Biochemist: Which surface does the minibinder cover on this Streptomyces tetratricopeptide repeat protein?

The target is MAVDQGRFLGPDHPDTLQSRHMHAFYLDIAGQHAQAAGLMTGVLADRRRILGPDHDETLRSGQLHALFLGKGGDHAEAARLLAQNALDRARVLGPDHRSTLWSRHLHADFVHAAGDHAQARRLMAGVVADLARVLGPDHSATRSSRHVLETYLSVSQSPTTAGQQPS

The starting binder is MSKRTKEELEAELQYQIERYRYFKKIFDDEFEDLENNWFDDKEEYKEYAREQLKELEKSLERLRKIARRIRELIKEIAEAS

The predicted pose of the binder on its target:
Amino acid sequence: MAVDQGRFLGPDHPDTLQSRHMHAFYLDIAGQHAQAAGLMTGVLADRRRILGPDHDETLRSGQLHALFLGKGGDHAEAARLLAQNALDRARVLGPDHRSTLWSRHLHADFVHAAGDHAQARRLMAGVVADLARVLGPDHSATRSSRHVLETYLSVSQSPTTAGQQPS
Amino acid sequence: MSKRTKEELEAELQYQIERYRYFKKIFDDEFEDLENNWFDDKEEYKEYAREQLKELEKSLERLRKIARRIRELIKEIAEAS
């Protein structure tokens, strides 16, 4: 209880970090993905320092940071960051947690956007299988991930369509 | 100006910290639903996100008010010492 009182003082208090996180999300929704990633870099660094690398807020900022980088065109970097984020979430929240499965979905999608179509298919097939087991085969998340997997199979037959995928 | 005892101020501070934690949990859960989106249609998602962000802004403003009250109480307790 008293340990948390210091968090309400100074520039690092909870309102400031959450407002900056949400502002980056607004920028991304507005299509300003690179600017969103830039803003989230600072939020992520501060959350790592203040809350630690395994804190839920840190992992959420890390996922969004990677997503914004990937939507801004840095597909390989996004894939690398999301692979680590998915592993960290699996360790902290469990392998069947929706946030873990979502990070794995995003990882697969940016692996595909970065051009490794065979690995993306393997990764997304695993996500679909786990979603079907955890949430059911007809759950909207399962259907959505299955749809993305199906688009991978179509794109792999068209050599000119790799690249600007997950926008 | 009413002169509250340090004990009364600390009790209110504890109440406001608990209240902040309660509403922070609600805010975090709602924002996580938005962050973990499986929408296929980008325009449908943008409309959903705009609407959810309006609600999140209201929730964040509530957290800001509570945090301001906490900061005021911390200052008052320090002055009462």
């Amino acid at each position: 209880m008293a340990v948390d009182q210091g968090r309400f003082l100074g520039p690092d208090h909870p309102d400031t970090l959450q407002s900056r996180h949400m502002h980056a999300f607004y920028l991304d929704i507005a299509g300003q993905h690179a600017q969103a990633a830039g803003l989230m870099t600072g939020v992520l660094a501060d959350r790592r320092r203040i809350l630690g690398p395994d804190h839920d807020e840190t992992l959420r900022s890390g996922q969004l940071h990677a997503l914004f980088l990937g939507k801004g065109g840095d597909h390989a970097e996004a894939a690398r960051l999301l692979a680590q984020n998915a592993l960290d979430r699996a360790r902290v929240l469990g392998p069947d947690h929706r946030s873990t499965l979502w990070s794995r979905h995003l990882h697969a999608d940016f692996v595909h956007a970065a051009g490794d179509h065979a690995q993306a298919r393997r990764l997304m097939a695993g996500v679909v299988a786990d979603l079907a087991r955890v949430l059911g085969p007809d759950h909207s998340a399962t259907r959505s991930s299955r749809h993305v997997l199906e688009t991978y199979l179509s794109v792999s037959q068209s050599p000119t369509t790799a690249g600007q995928q997950p926008s | 100006m009413s002169k509250r005892t340090k004990e009364e101020l600390e009790a209110e501070l504890q109440y406001q910290i608990e209240r902040y934690r309660y509403f922070k949990k609600i805010f975090d859960d709602e924002f996580e639903d938005l962050e973990n989106n499986w929408f296929d249609d980008k325009e449908e998602y943008k409309e959903y996100a705009r609407e959810q962000l309006k609600e999140l802004e209201k929730s964040l403003e509530r957290l800001r008010k509570i945090a301001r009250r906490i900061r005021e109480l911390i200052k008052e307790i320090a002055e009462a010492s």

Structural biologist: A mostly helical face. Two binder helices and their connecting loop run from target Phe8, across a hydrophobic patch at Met22, Phe25, Tyr26 and Ile29, to Trp102. All the structures and outcomes we discuss are model predictions, plausible but untested by experiment.

Biochemist: What do Y20Q and L34P do in the binder's first helix?

Structural biologist: They are predicted to weaken binding. Gln20 trades the tyrosine's packing against target Phe8 and Pro14 for contact with Leu9, and the binder shifts. Pro34 still meets target Phe25, but proline may strain the helix.

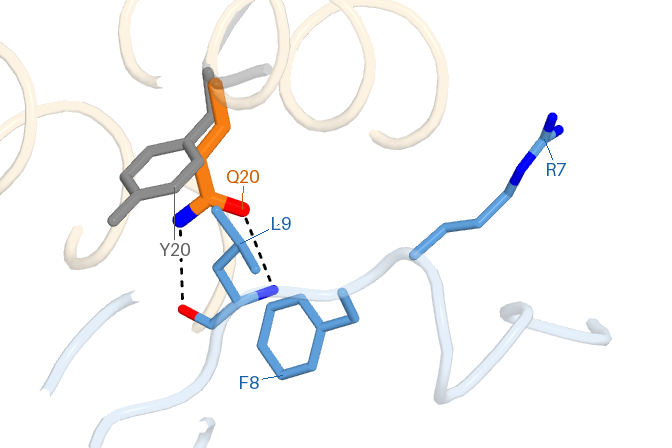
Y20Q near target Arg7, Phe8 and Leu9, with the old binder superposed on the new pose, the old side chain gray, the new orange and target residues blue. These views use one predicted model apiece and draw its polar contacts as dashes; the text follows the consensus of the predictions, so the two can differ.

Biochemist: And I17L with E35N, in the same helix?

Structural biologist: Computed binding drops sharply from the start. Leu17 gains packing against target Phe8, but Asn35 lacks the glutamate's bonds to target His21, Arg60 and Trp102. Losing that charge may be the cost.

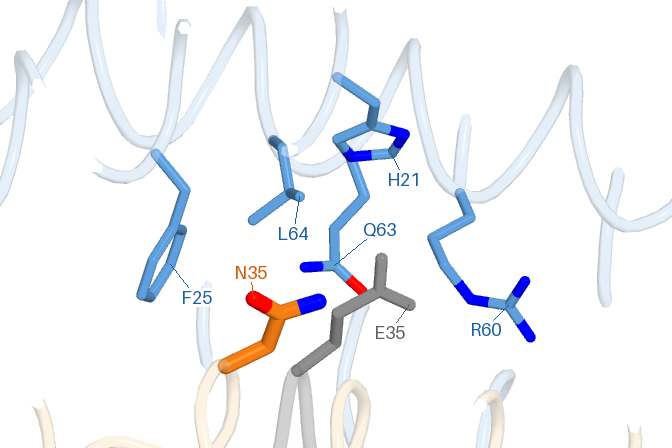
E35N beside target His21, Arg60 and Leu64.

Biochemist: What about F31M with L60F, one on each helix?

Structural biologist: The predicted effect is neutral, so the start remains the current lead. Met31 keeps target Met22 but loses His21 and Phe25, while binder Phe60 adds contact with that methionine. Loss and gain may cancel.

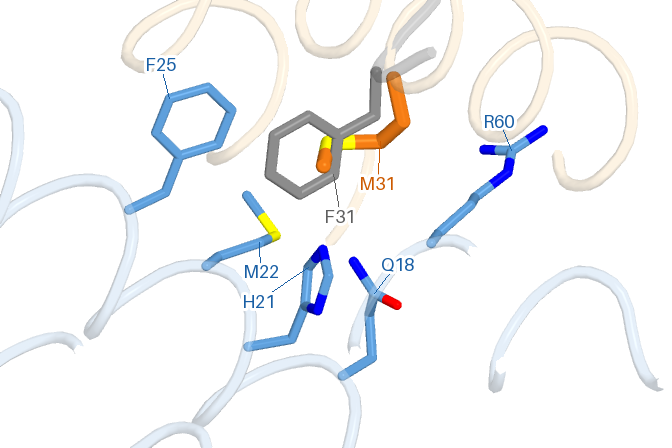
F31M with target His21, Met22 and Phe25.

Biochemist: How does E32D fare with the loop mutation K42R?

Structural biologist: The calculation disfavors it. The shorter Asp32 exchanges a hydrogen bond to target Ser99 for a salt bridge to Arg60, perhaps a poor trade. Neither side chain at binder position 42 makes lasting contact.

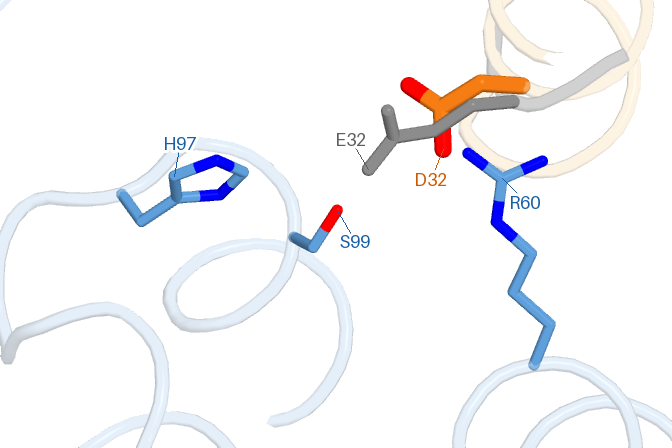
E32D near target Arg60 and Ser99.

Biochemist: And E35D with R64M?

Structural biologist: This variant is predicted to strengthen binding and becomes the current lead. Asp35 retains only the backbone hydrogen bond with target Trp102. On the second helix, Met64 gives up the arginine's hydrogen bond to target Ser19 but adds packing against Gln5 and Leu9. A flexible nonpolar chain may suit that spot, though either mutation could be responsible.

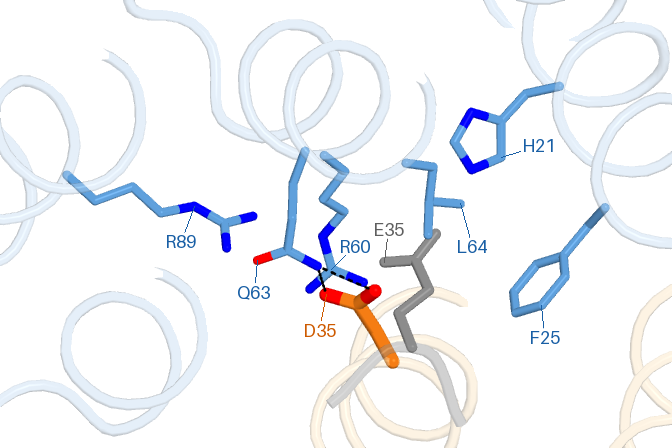
E35D among target His21, Arg60, Gln63 and Arg89.

Biochemist: From there, what about W38Y, K54E and L60F?

Structural biologist: The predicted effect is strongly negative. Previously, the loop's Trp38 lay against target Trp102, binder Lys54 bonded to target Tyr26, and binder Leu60 covered target Asp15, Gln18 and Ser19. The variant cannot be placed reliably, so the cause is unclear.

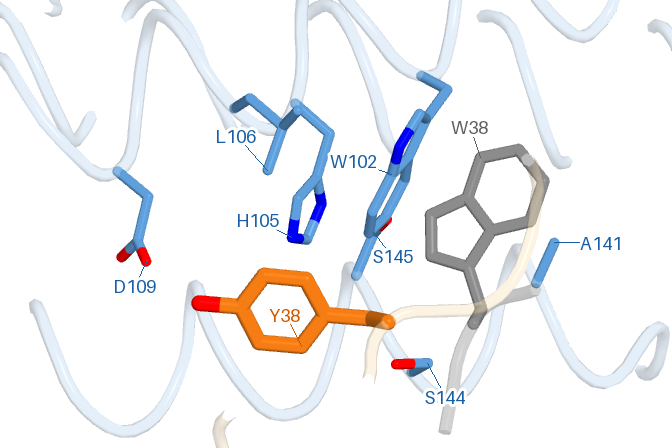
W38Y superposed on the earlier pose, near target Trp102, Ala141 and Ser144.

Biochemist: And Y45W, E57I and R71N, along the second helix?

Structural biologist: Computed binding falls steeply. Ile57 cannot keep the hydrogen bond to target Tyr26, Asn71 loses the arginine's bonds to the target backbone at Phe8 and Leu9, and binder Trp45 finds no stable partner. The binder shifts, perhaps for lack of those polar anchors.

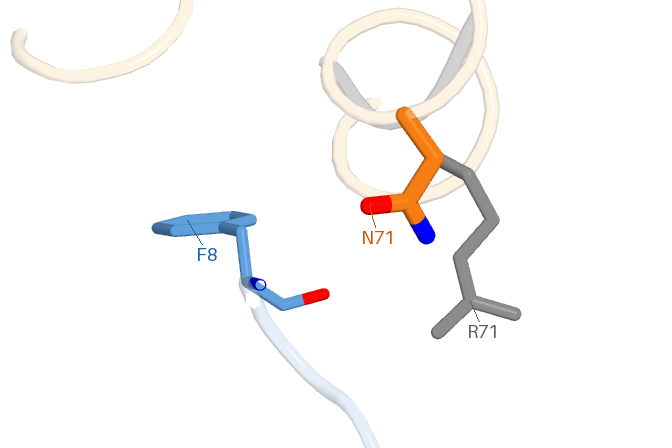
R71N beside target Phe8, with the old binder superposed on the new pose.

Biochemist: What happens with R21D and F39H?

Structural biologist: They are heavily disfavored by the calculation. Both positions had little contact before; now Asp21 pairs with target Arg7, and binder His39 rests against target Trp102. Contacts elsewhere with target Leu9, Tyr26 and Ile29 are lost, but the local changes don't explain the result.

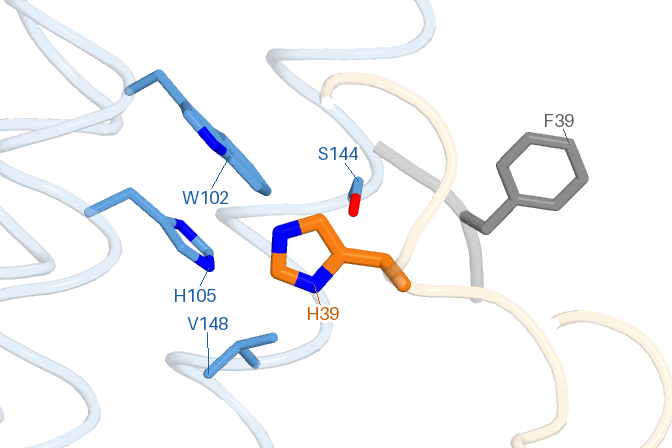
F39H near target Trp102 and Ser144.

Biochemist: And N36Q with F39I?

Structural biologist: Binding is predicted to weaken greatly. Gln36 preserves the hydrogen bond to target Ser99 and reaches Trp102, while binder Ile39 only grazes target Ser144, as phenylalanine did. Such small differences leave the drop unexplained.

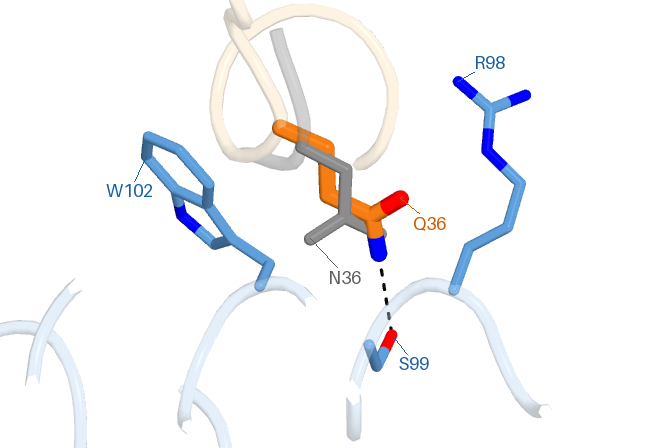
N36Q beside target Ser99 and Trp102.

Biochemist: What of L34M, F39Y and R50M?

Structural biologist: The calculation strongly disfavors them. Met34 keeps target Phe25, binder Tyr39 has no persistent contact, and binder Met50 covers target Tyr26 as well as Ile29. Binder Lys54 loses its backbone hydrogen bond with that tyrosine, but no clear culprit emerges.

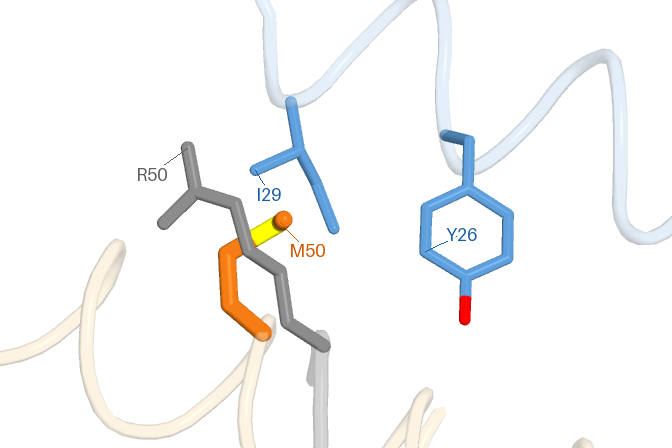
R50M with target Tyr26 and Ile29.

Biochemist: And W38R, L53V and E57V?

Structural biologist: Computed binding goes far down, with no dependable placement. Valine may be too short to replace binder Leu53 against target Met22, Phe25 and Tyr26, and it cannot reproduce binder Glu57's hydrogen bond. The loop also loses its large aromatic tryptophan.

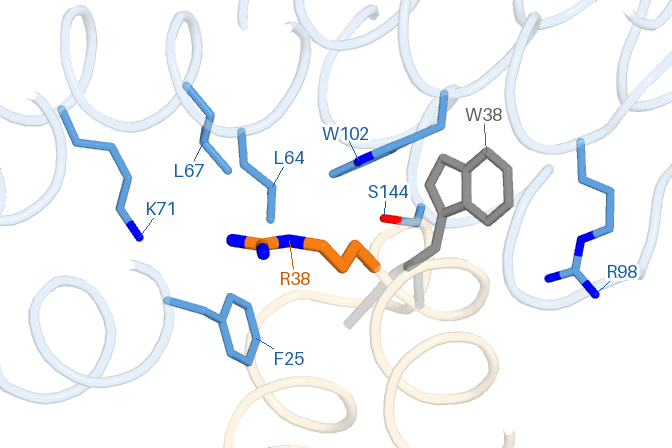
W38R with target Phe25, Lys71 and Trp102.

Biochemist: How about L60K with A67L?

Structural biologist: The predicted effect is large and negative. Lys60 leaves the leucine's site on target Asp15, Gln18 and Ser19 for Met1, suggesting that lysine fits poorly there. Binder Leu67 adds target Phe8 to its contact with Leu9.

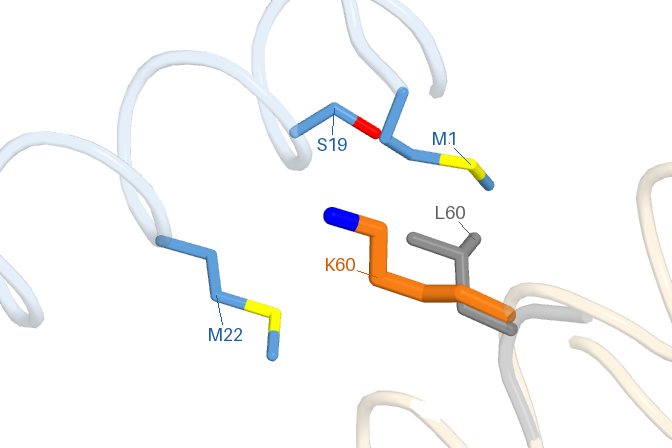
L60K near target Met1, Ser19 and Met22, with the old binder superposed on the new pose.

Biochemist: And N37S, W38Y and F39H, where the first helix enters the loop?

Structural biologist: Computed binding goes up, making this the current lead. Whereas Trp38 faced target Trp102, Tyr38 lies against target Phe25, Ile29 and Leu67 and hydrogen-bonds to target Asp28 and Lys71. A ring with a hydroxyl plausibly suits that mixed surface. His39 takes over target Trp102, which binder Ser37 only brushes, and binder Asp41 gains a salt bridge to target Lys71. W38Y and F39H each appeared in disfavored variants, so they may depend on their companions.

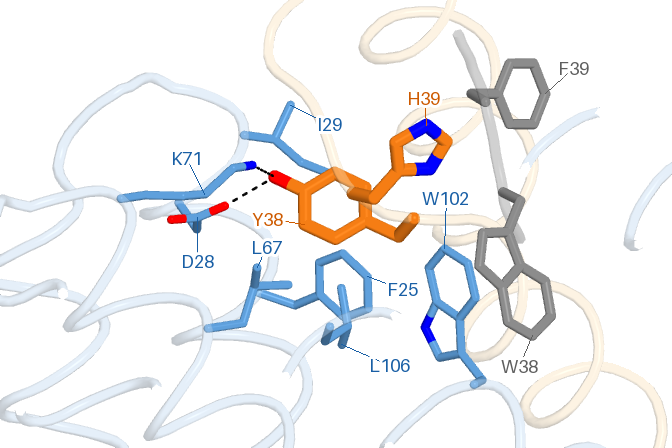
W38Y and F39H with target Phe25, Asp28, Lys71 and Trp102, the old binder superposed on the new pose.

Biochemist: On that background, what do S37F and R50W do?

Structural biologist: They are predicted to weaken binding markedly. Phe37 finds no steady partner, possibly leaving its ring exposed. Trp50 adds packing against target Tyr26, while binder Arg71 loses its bond to the backbone of target Leu9.

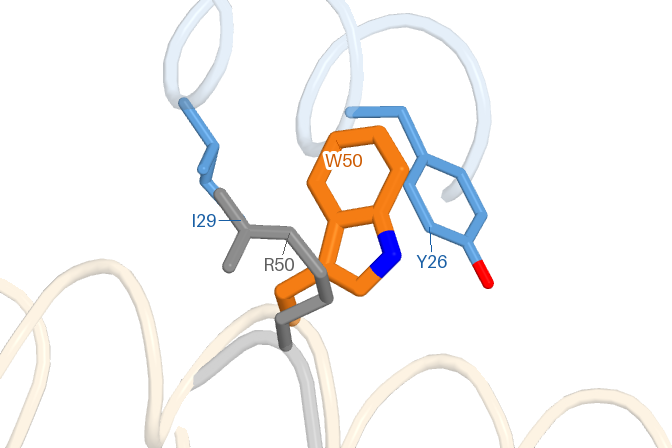
R50W beside target Tyr26 and Ile29.

Biochemist: And H39E, L60F and L63F?

Structural biologist: That variant is strongly disfavored by the calculation. Glu39 leaves target Trp102 and, despite new hydrogen bonds, sits near target Asp109, which may repel it. The phenylalanines reach target Met22 and Asp15, but binder Ala67 and Arg71 lose interactions with target Leu9.

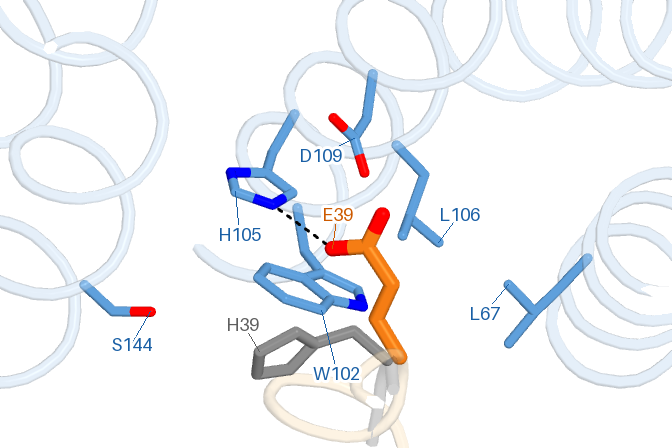
H39E near target Trp102, His105 and Asp109.

Biochemist: What about D35S, Y38E and L56E?

Structural biologist: Computed binding plunges, and the pose is uncertain. In the current lead, Asp35 bonds to target Gln63 and Arg89, and serine cannot replace that salt bridge. Glu38 removes the ring and could repel target Asp28. Binder Leu56 only skimmed target Met22.

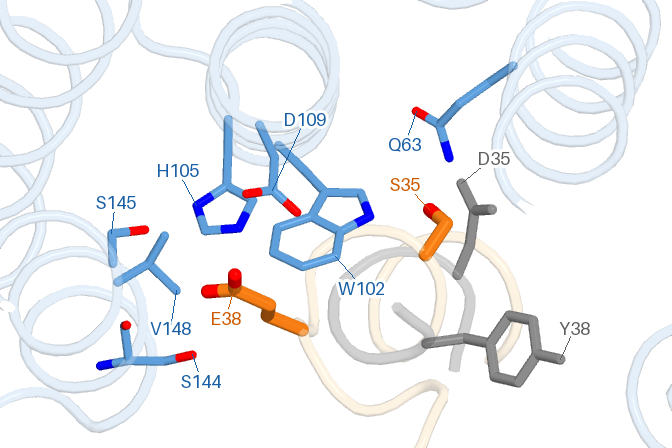
Y38E and D35S superposed on the earlier pose, near target Gln63, Trp102 and Ser144.

Biochemist: And E32D, D40E and L53F?

Structural biologist: The predicted effect is very negative, with no trustworthy pose to inspect. Phenylalanine may crowd binder Leu53's hydrophobic site, and Asp32 may again miss target Ser99. Binder Asp40 had only glancing contact with target Lys71.

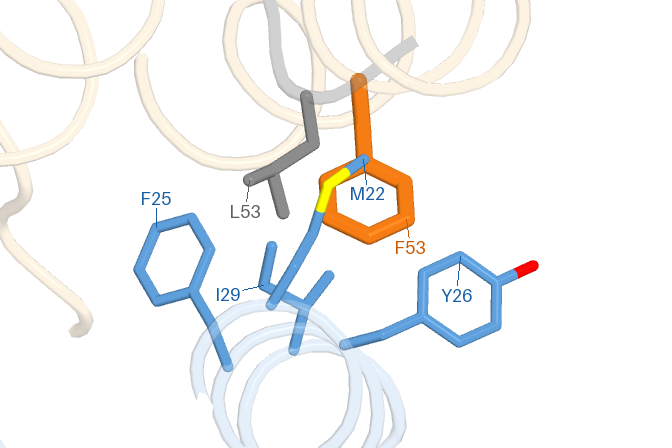
L53F with target Met22, Phe25, Tyr26 and Ile29.

Biochemist: How do D28S and K46N fare?

Structural biologist: Binding is predicted to be much weaker. Ser28 removes a negative charge near target Glu57 but loses the backbone hydrogen bond with target Arg60. Binder Asn46 still touches target Ile29. Bonds lost elsewhere, to target Lys71 and Tyr26, may contribute.

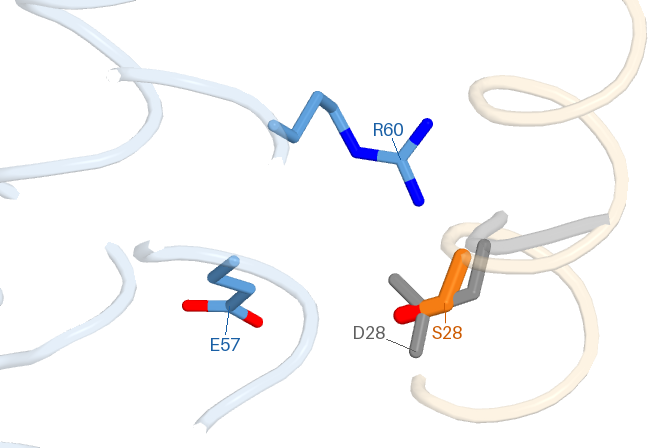
D28S beside target Glu57 and Arg60.

Biochemist: Which design comes out best overall?

Structural biologist: The one carrying E35D, N37S, W38Y, F39H and R64M. The calculation favors it over the start and models its interface with confidence.

Its sequence is MSKRTKEELEAELQYQIERYRYFKKIFDDEFEDLDNSYHDDKEEYKEYAREQLKELEKSLERLMKIARRIRELIKEIAEAS

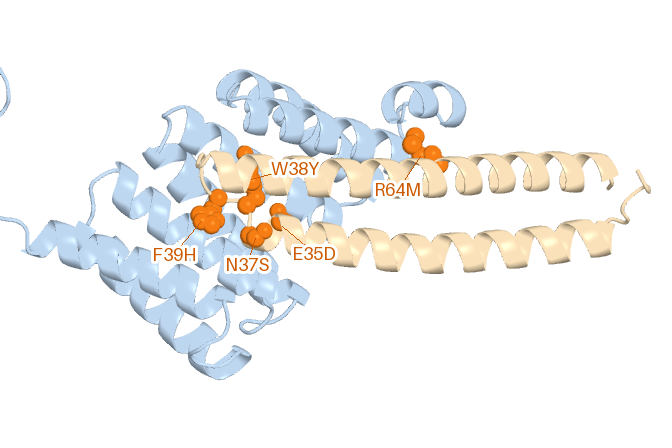
The final complex, with the target pale blue, the binder pale orange and side chains that differ from the start as orange spheres.

Biochemist: So what does this target want from a binder?

Structural biologist: The predictions favor hydrophobic cover for the target's Met22 to Ile29 patch, supplied by binder Phe27, Phe31, Leu34 and Leu53, with nonpolar chains at binder positions 60 and 64. In the loop, they favor Tyr38 and His39 together, reaching target Asp28, Lys71 and Trp102. The preferred polar anchors are binder Glu32 for target Ser99, binder Asp35 for target Arg89, binder Glu57 for target Tyr26, and the binder's long Arg71 for the target backbone at Phe8 and Leu9.

They disfavor binders with proline at 34, no acid at 35, a shortened acid at 32, a charge at 38, 39 or 60, or a smaller or larger residue at 53. Since the mutations always came in groups, each of these preferences remains an inference.